The target is the FKBP-type peptidyl-prolyl cis-trans isomerase SlyD from Bacteroidota: MTITENKVAVVSYHLTASKNGGTEELIEQTDAEHPFAFIFGMSSLLPDFEQNLLNKKVGDKFDFRVKAVDGYGIVEQDYIINIDKQAFIVDGNFDTERVFVGNDIEMHDAEGNKLIGHVLEISEAHVRMDFNHPLAGNDLHFVGEVLEVREASSEELDHGHVHGKGGHHHH

The starting design is a 79-residue minibinder: MDLKELNEYSKAFKRYKNMSLEEKREFFKAFRDVYNDFMDEMEKEGYYQPSAAEGLPYMNLREMRKDLGVPPKNMEPSR

The two are predicted to dock like this:
Amino acid sequence: MTITENKVAVVSYHLTASKNGGTEELIEQTDAEHPFAFIFGMSSLLPDFEQNLLNKKVGDKFDFRVKAVDGYGIVEQDYIINIDKQAFIVDGNFDTERVFVGNDIEMHDAEGNKLIGHVLEISEAHVRMDFNHPLAGNDLHFVGEVLEVREASSEELDHGHVHGKGGHHHH
Amino acid sequence: MDLKELNEYSKAFKRYKNMSLEEKREFFKAFRDVYNDFMDEMEKEGYYQPSAAEGLPYMNLREMRKDLGVPPKNMEPSR
Repeated sequence: MTITENKVAVVSYHLTASKNGGTEELIEQTDAEHPFAFIFGMSSLLPDFEQNLLNKKVGDKFDFRVKAVDGYGIVEQDYIINIDKQAFIVDGNFDTERVFVGNDIEMHDAEGNKLIGHVLEISEAHVRMDFNHPLAGNDLHFVGEVLEVREASSEELDHGHVHGKGGHHHH
Repeated sequence: MDLKELNEYSKAFKRYKNMSLEEKREFFKAFRDVYNDFMDEMEKEGYYQPSAAEGLPYMNLREMRKDLGVPPKNMEPSR
């Protein structure tokens, strides 16, 4: 049985990321207790991830790279902005519990657009935040193995989620 | 709201480039709302998704925001 549309695939992999041909850094690694499970064609995955797993079967290994433009995109400079510190005042004080370098903060605008902002730098007047995807600008390297391929159940197809080990959980 | 609806919007994105400006704006609002609902559900579950699970919807939403001139402006922290 091969990975095709409406099949459940269960895989192990590790993901490394790099910028501009630099050092690869580990981002994510599955294991036997936490494999990645998905319904092929229904999980809205990176196109190159699905393309590289197409027609693979149990025991097949994969090793492929995704350029940043085909992954989470290039870094958009318009998404790196300075926000006045006044936006982060809580009860008269700057919110140091949430606003610190390296933290992710959910933000919104007046139109209801929600974005996660990553704190890059805090100056006297501003908080510099990056609203790009955390992996934007990275080339990706997926290395792994196909552990299981099965037909999706009618319930799984109706919900769009894998049930059981390694699936997306919405409960 | 579930992943199936988000996936249907992602597939419908094939027609986006042929829409009028007003149609593009309406499609963006609908896609954004479905994406935000999905992300809210994932947060409630307390479950971090693997990096591969969010590729296509993120890419489509990002492209629409760039095309329609909706970069971050006047951002305030959510409560």

The binder meets the target along an extended site. Its first helix rests on target residues Met42 to Ser44, and its second reaches Asn113 and Lys114. Its third helix and the preceding loop lie near the target's Phe36, Tyr72 and His133, while its tail follows the target strand from Glu106 to His108. All structures and binding outcomes here come from computational prediction, not experiment. Each mutant is made from the working design, the best so far, and compared with it.

The first mutant changes asparagine 7 to threonine and lysine 73 to histidine. Asn7 touches the target's Met42 and hydrogen-bonds to Ser44, while Lys73 only grazes target Asp109. With both mutations in place, the binder is predicted to fall far short of the working design. No reliable pose emerges. Threonine may be too short to keep the Ser44 bond, but the two effects cannot be separated.

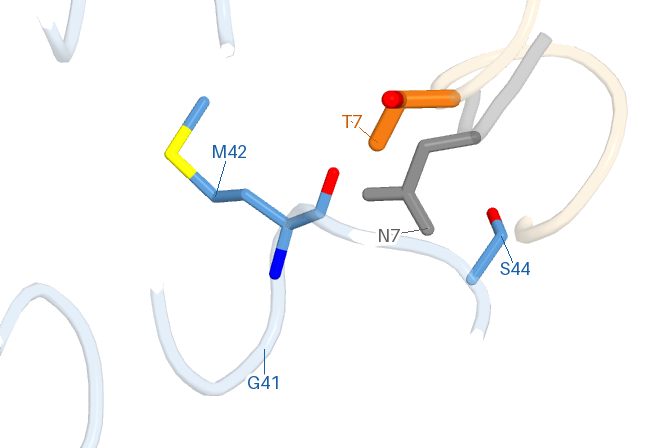
Asparagine 7 to threonine, overlaid on the earlier pose near target Met42 and Ser44, with the old side chain gray, the new one orange and target residues blue. The close-ups each come from a single predicted structure, whose polar contacts are dashed; only those that persist from model to model count as bonds in the text.

Next comes methionine 75 to leucine. Met75 nestles among the target's Met107, His108, Asp109, Leu115 and Phe131. The predicted binding is greatly weakened, and the pose becomes uncertain. Both side chains are hydrophobic, so shape is the likely issue: branched leucine may not fit where slender, flexible methionine does.

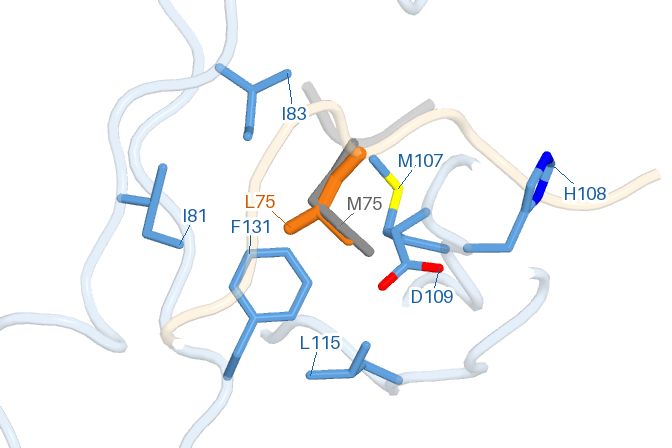
Methionine 75 to leucine, with target Met107, His108, Leu115 and Phe131.

Alanine 53 to glutamine is paired with valine 70 to leucine. Ala53 brushes the target's Phe36, Ser44 and Leu45, and Val70 brushes its Tyr79 and Asn113. Against the working design, the pair is predicted to be about equivalent and is not kept. Gln53 settles against target Phe36 and Leu45, while Leu70 finds no consistent partner. Position 53 seems to have room for a larger residue.

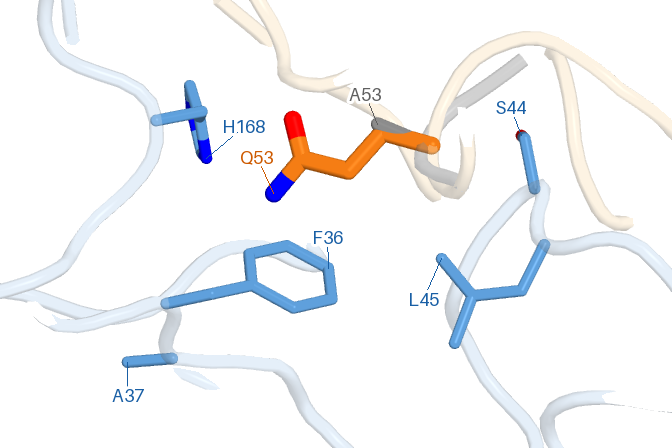
Alanine 53 to glutamine, with target Phe36, Ser44 and Leu45.

Another mutant changes alanine 52 to leucine and arginine 65 to tyrosine. Ala52 touches target Phe36 and bonds through its backbone to Tyr72. Arg65 hydrogen-bonds to the target's Lys114 backbone and touches Leu115. This binder is predicted to underperform the working design. Leu52 reaches target Leu46, Phe49 and Phe142, but both hydrogen bonds disappear, as does the salt bridge from binder Arg62 to target Glu76. The polar losses may outweigh the added hydrophobic contact.

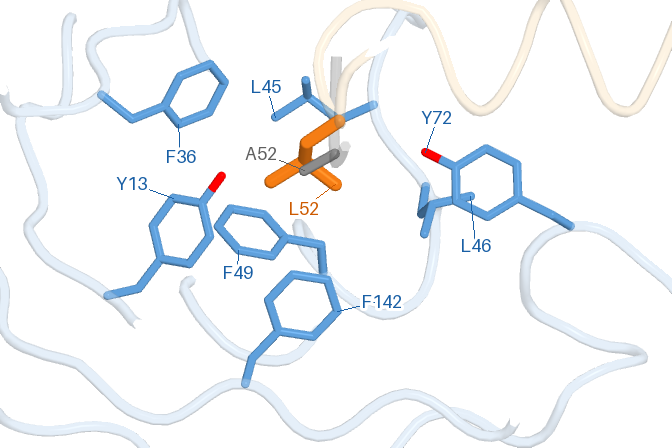
Alanine 52 to leucine, with target Phe36, Leu46, Phe49 and Phe142.

Arginine 62 to tyrosine is tested alone. Besides its salt bridge, Arg62 hydrogen-bonds to the target's Asn132 and the backbone of Tyr72 and Ile74. Binding is computed to be much weaker, with no dependable pose. Tyrosine lacks arginine's positive charge and multiple hydrogen-bond donors, so it probably cannot sustain this network.

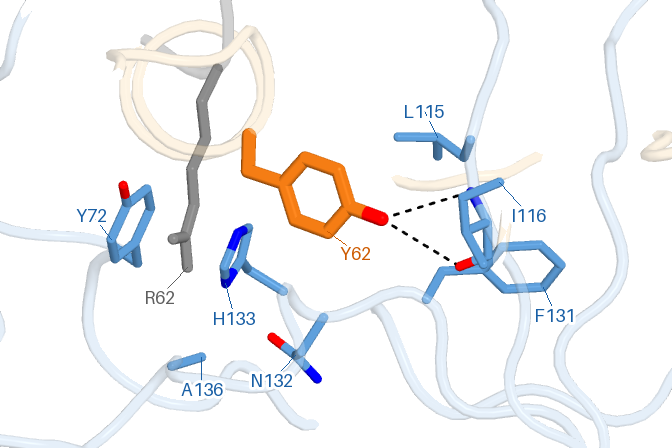
Arginine 62 to tyrosine, with target Tyr72, Asn132 and His133.

In the first helix, leucine 3 to histidine accompanies leucine 6 to methionine. Leu3 rests on target Ser43, and Leu6 skims Ser44. Compared with the working design, the prediction is far weaker, and the binder cannot be placed with confidence. These modest contacts do not explain so large a drop, though the mutations might disturb the helix's own packing.

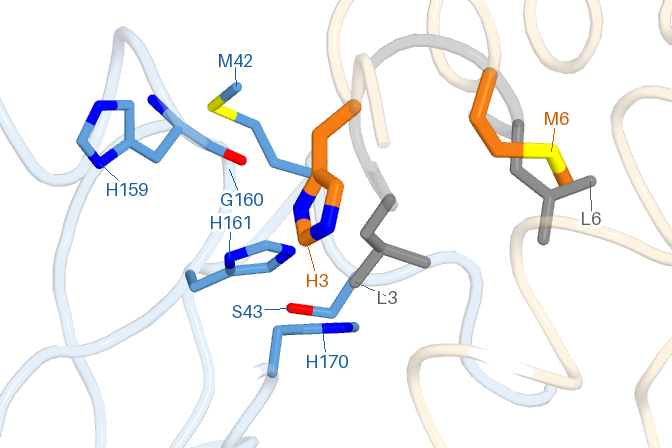
Leucine 3 to histidine and leucine 6 to methionine, overlaid on the earlier pose near target Met42, Ser43 and His159.

Glycine 55 to isoleucine comes with lysine 73 to arginine. Gly55 shares a backbone hydrogen bond with target Ser44, and Lys73 sits at the margin near target Asp109. With these in place, the binder is expected to roughly match the working design, which stays unchanged. Ile55 contacts target Leu46, Gly71 and Tyr72, while Arg73 remains peripheral. Binder residues 55 and 56 both lose their backbone bonds to Ser44, perhaps cancelling the gain.

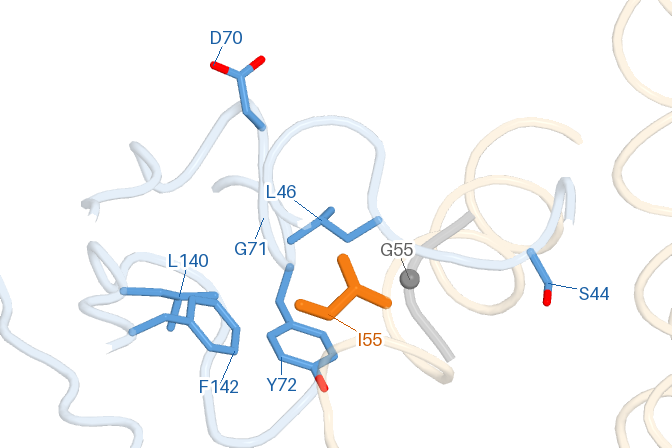
Glycine 55 to isoleucine, with target Ser44, Leu46, Gly71 and Tyr72.

The next mutation is glutamate 54 to glutamine. Glu54 makes only glancing contact with the target's Ser44 and His133. Predicted binding improves, and this mutant becomes the working design. Gln54 lies against target Phe36, and binder Leu3 and Lys4 gain backbone bonds to target His159. Glutamine keeps glutamate's size without its charge, which probably makes it easier to bury beside an aromatic ring.

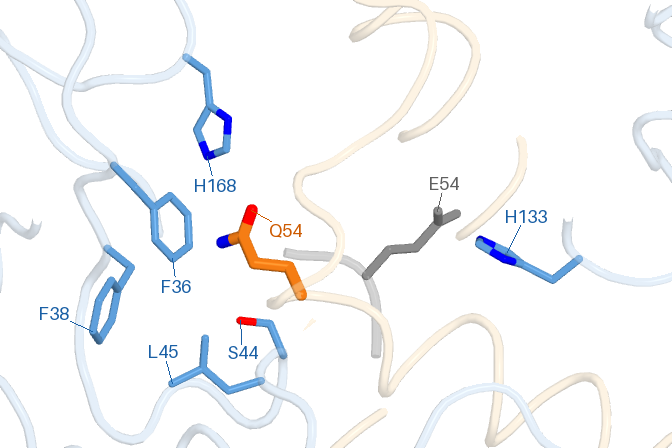
Glutamate 54 to glutamine, with target Phe36, Ser44 and His133.

Aspartate 2 to serine is combined with serine 51 to glycine. Asp2 now touches target His159, while Ser51 hydrogen-bonds to target Tyr13 and touches Phe36. Against the new working design, the mutant is modelled as much weaker. Ser2 has no lasting contact, and the nearby backbone bonds to His159 vanish. Gly51 bonds through its backbone to target Glu28 and Tyr72. A detached N-terminus or a floppier loop could be responsible.

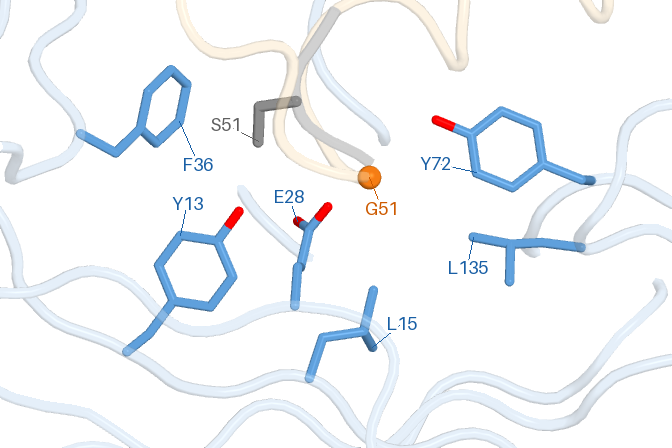
Serine 51 to glycine, with target Tyr13, Glu28, Phe36 and Tyr72.

Glutamate 76 to lysine reverses a charge in the binder's tail, where the residue holds target His108 through backbone hydrogen bonds. The resulting binder is predicted to perform about as well as the working design, and is set aside. Lys76 makes the same bonds, which likely explains why the side chain matters little.

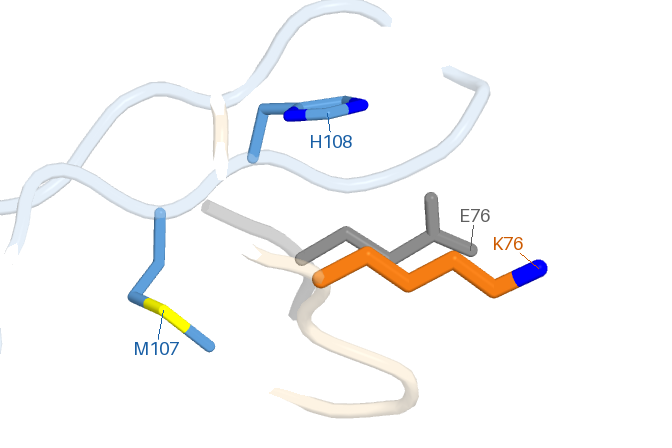
Glutamate 76 to lysine, with target Met107 and His108.

Alanine 53 to leucine is joined by leucine 56 to phenylalanine. Ala53 now faces the target's Phe36, Phe49 and Phe142, with a backbone bond to Leu46. Leu56 touches target Ser43, Ser44 and Pro47, with a backbone bond to Ser44. Computed binding improves, and both mutations join Gln54 in the working design. Leu53 keeps alanine's contacts and adds target Tyr13. Phe56 covers target Leu46 and Pro47, and its backbone bonds to Tyr72. Larger hydrophobic side chains plausibly fill this nonpolar region better, though neither can be credited alone.

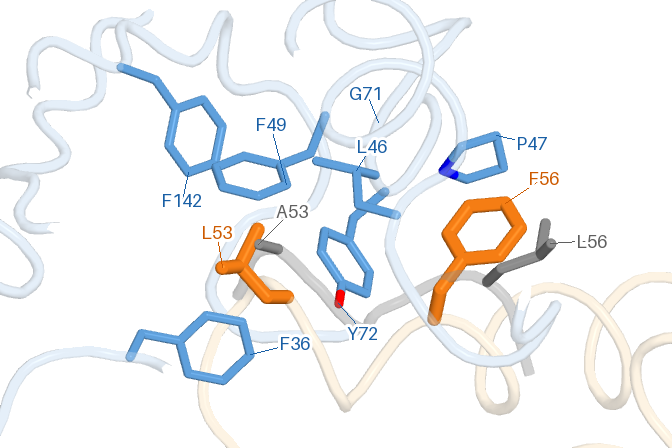
Alanine 53 to leucine and leucine 56 to phenylalanine, with target Phe36, Leu46, Pro47, Phe49 and Phe142.

Serine 51 to proline is tried with phenylalanine 56 to leucine. Ser51 now only skirts the target's Tyr13, Glu28 and Tyr72, while Phe56 lies over Leu46 and Pro47. Relative to the working design, the prediction is weaker. Pro51 gains target Leu15 and Leu135, but Leu56 gives up Leu46 and the Tyr72 bond. This fits a benefit from phenylalanine, although proline could also be straining the loop.

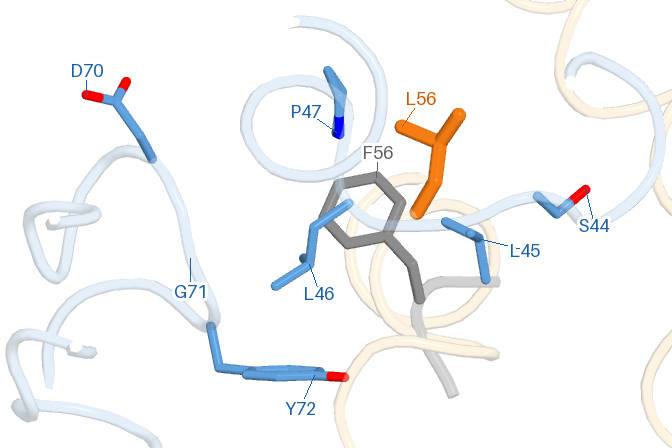
Phenylalanine 56 to leucine, with target Ser44, Leu46, Pro47 and Tyr72.

Glutamate 76 to lysine returns in the updated background, where Glu76 still bonds to target His108. The mutant is predicted to match the working design and is not adopted. The backbone bonds persist, again suggesting indifference to charge here.

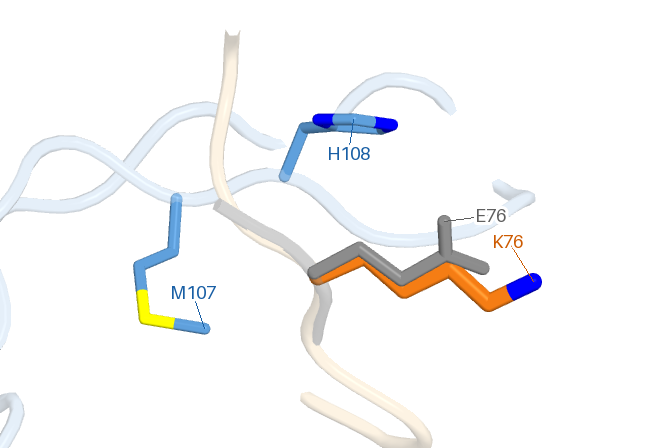
Glutamate 76 to lysine in the updated design, with target Met107 and His108.

Asparagine 36 to leucine is paired with methionine 75 to leucine. Asn36 hydrogen-bonds to the target's Gly112 backbone and touches Lys114, and Met75 occupies its original pocket. Modelled binding is greatly weakened. Leu36 loses the hydrogen bond, and Leu75 trades target Asp109 for Ile83. Given the earlier single mutant, Leu75 is the likelier cause, despite its many contacts.

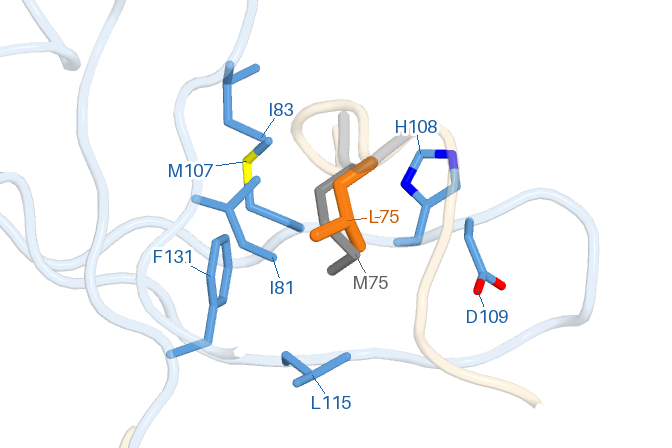
Methionine 75 to leucine, with target Ile83, Met107, Asp109, Leu115 and Phe131.

Lysine 11 to arginine comes with arginine 32 to methionine. Lys11 touches the target's Met42 and Ser43. Arg32 hydrogen-bonds to the target's Glu111 backbone and lies along Gly112 and Asn113. Against the working design, this mutant is predicted to be weaker. Arg11 retains only Met42 and Met32 only Asn113, while binder Asn36 loses its Gly112 bond. The second helix may have lost its polar grip, though Arg11 could contribute.

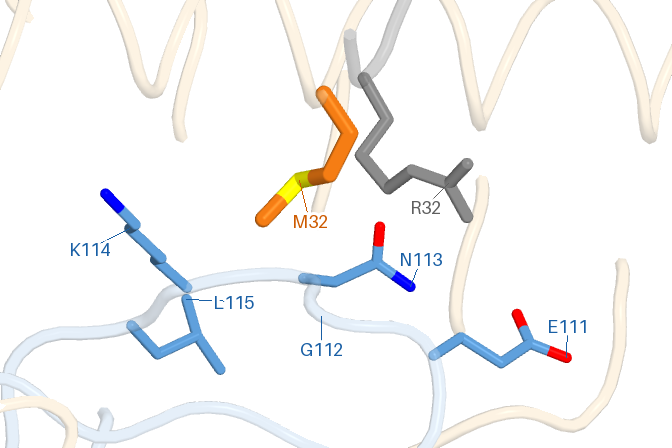
Arginine 32 to methionine, with target Glu111, Gly112 and Asn113.

The best design carries alanine 53 to leucine, glutamate 54 to glutamine and leucine 56 to phenylalanine. It is predicted to bind far better than the start, with a confidently modelled interface: MDLKELNEYSKAFKRYKNMSLEEKREFFKAFRDVYNDFMDEMEKEGYYQPSALQGFPYMNLREMRKDLGVPPKNMEPSR

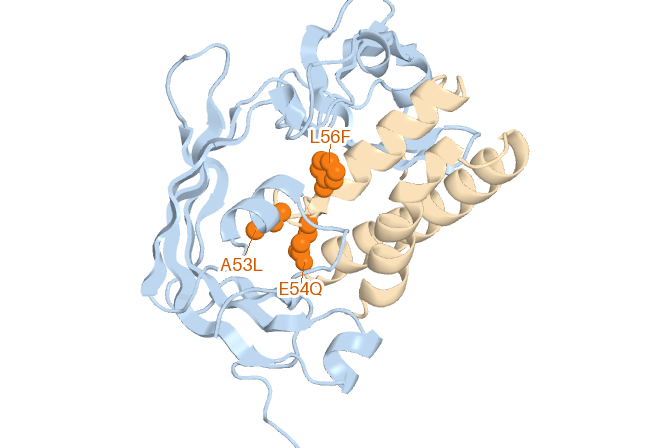
The final complex, with the target pale blue, the binder pale orange and the mutated side chains as orange spheres.

For this target, the predictions favor leucine at binder position 53 together with phenylalanine at 56, filling the region around target Phe36, Leu46, Pro47, Phe49 and Phe142, with neutral glutamine at 54. They favor arginine at 62 for the polar network around target Asn132, and flexible methionine at 75 between target Met107, Leu115 and Phe131. Position 76 works through its backbone and accepts either charge.

On the less certain evidence of paired mutations, they also favor keeping the binder's N-terminal residues through Asn7, along with Arg32, Ser51 and Arg65. The changes they most clearly warn against are tyrosine at 62, leucine at 75 and a return to glutamate at 54. Added hydrophobic contact that comes at the cost of established hydrogen bonds often brings no predicted gain.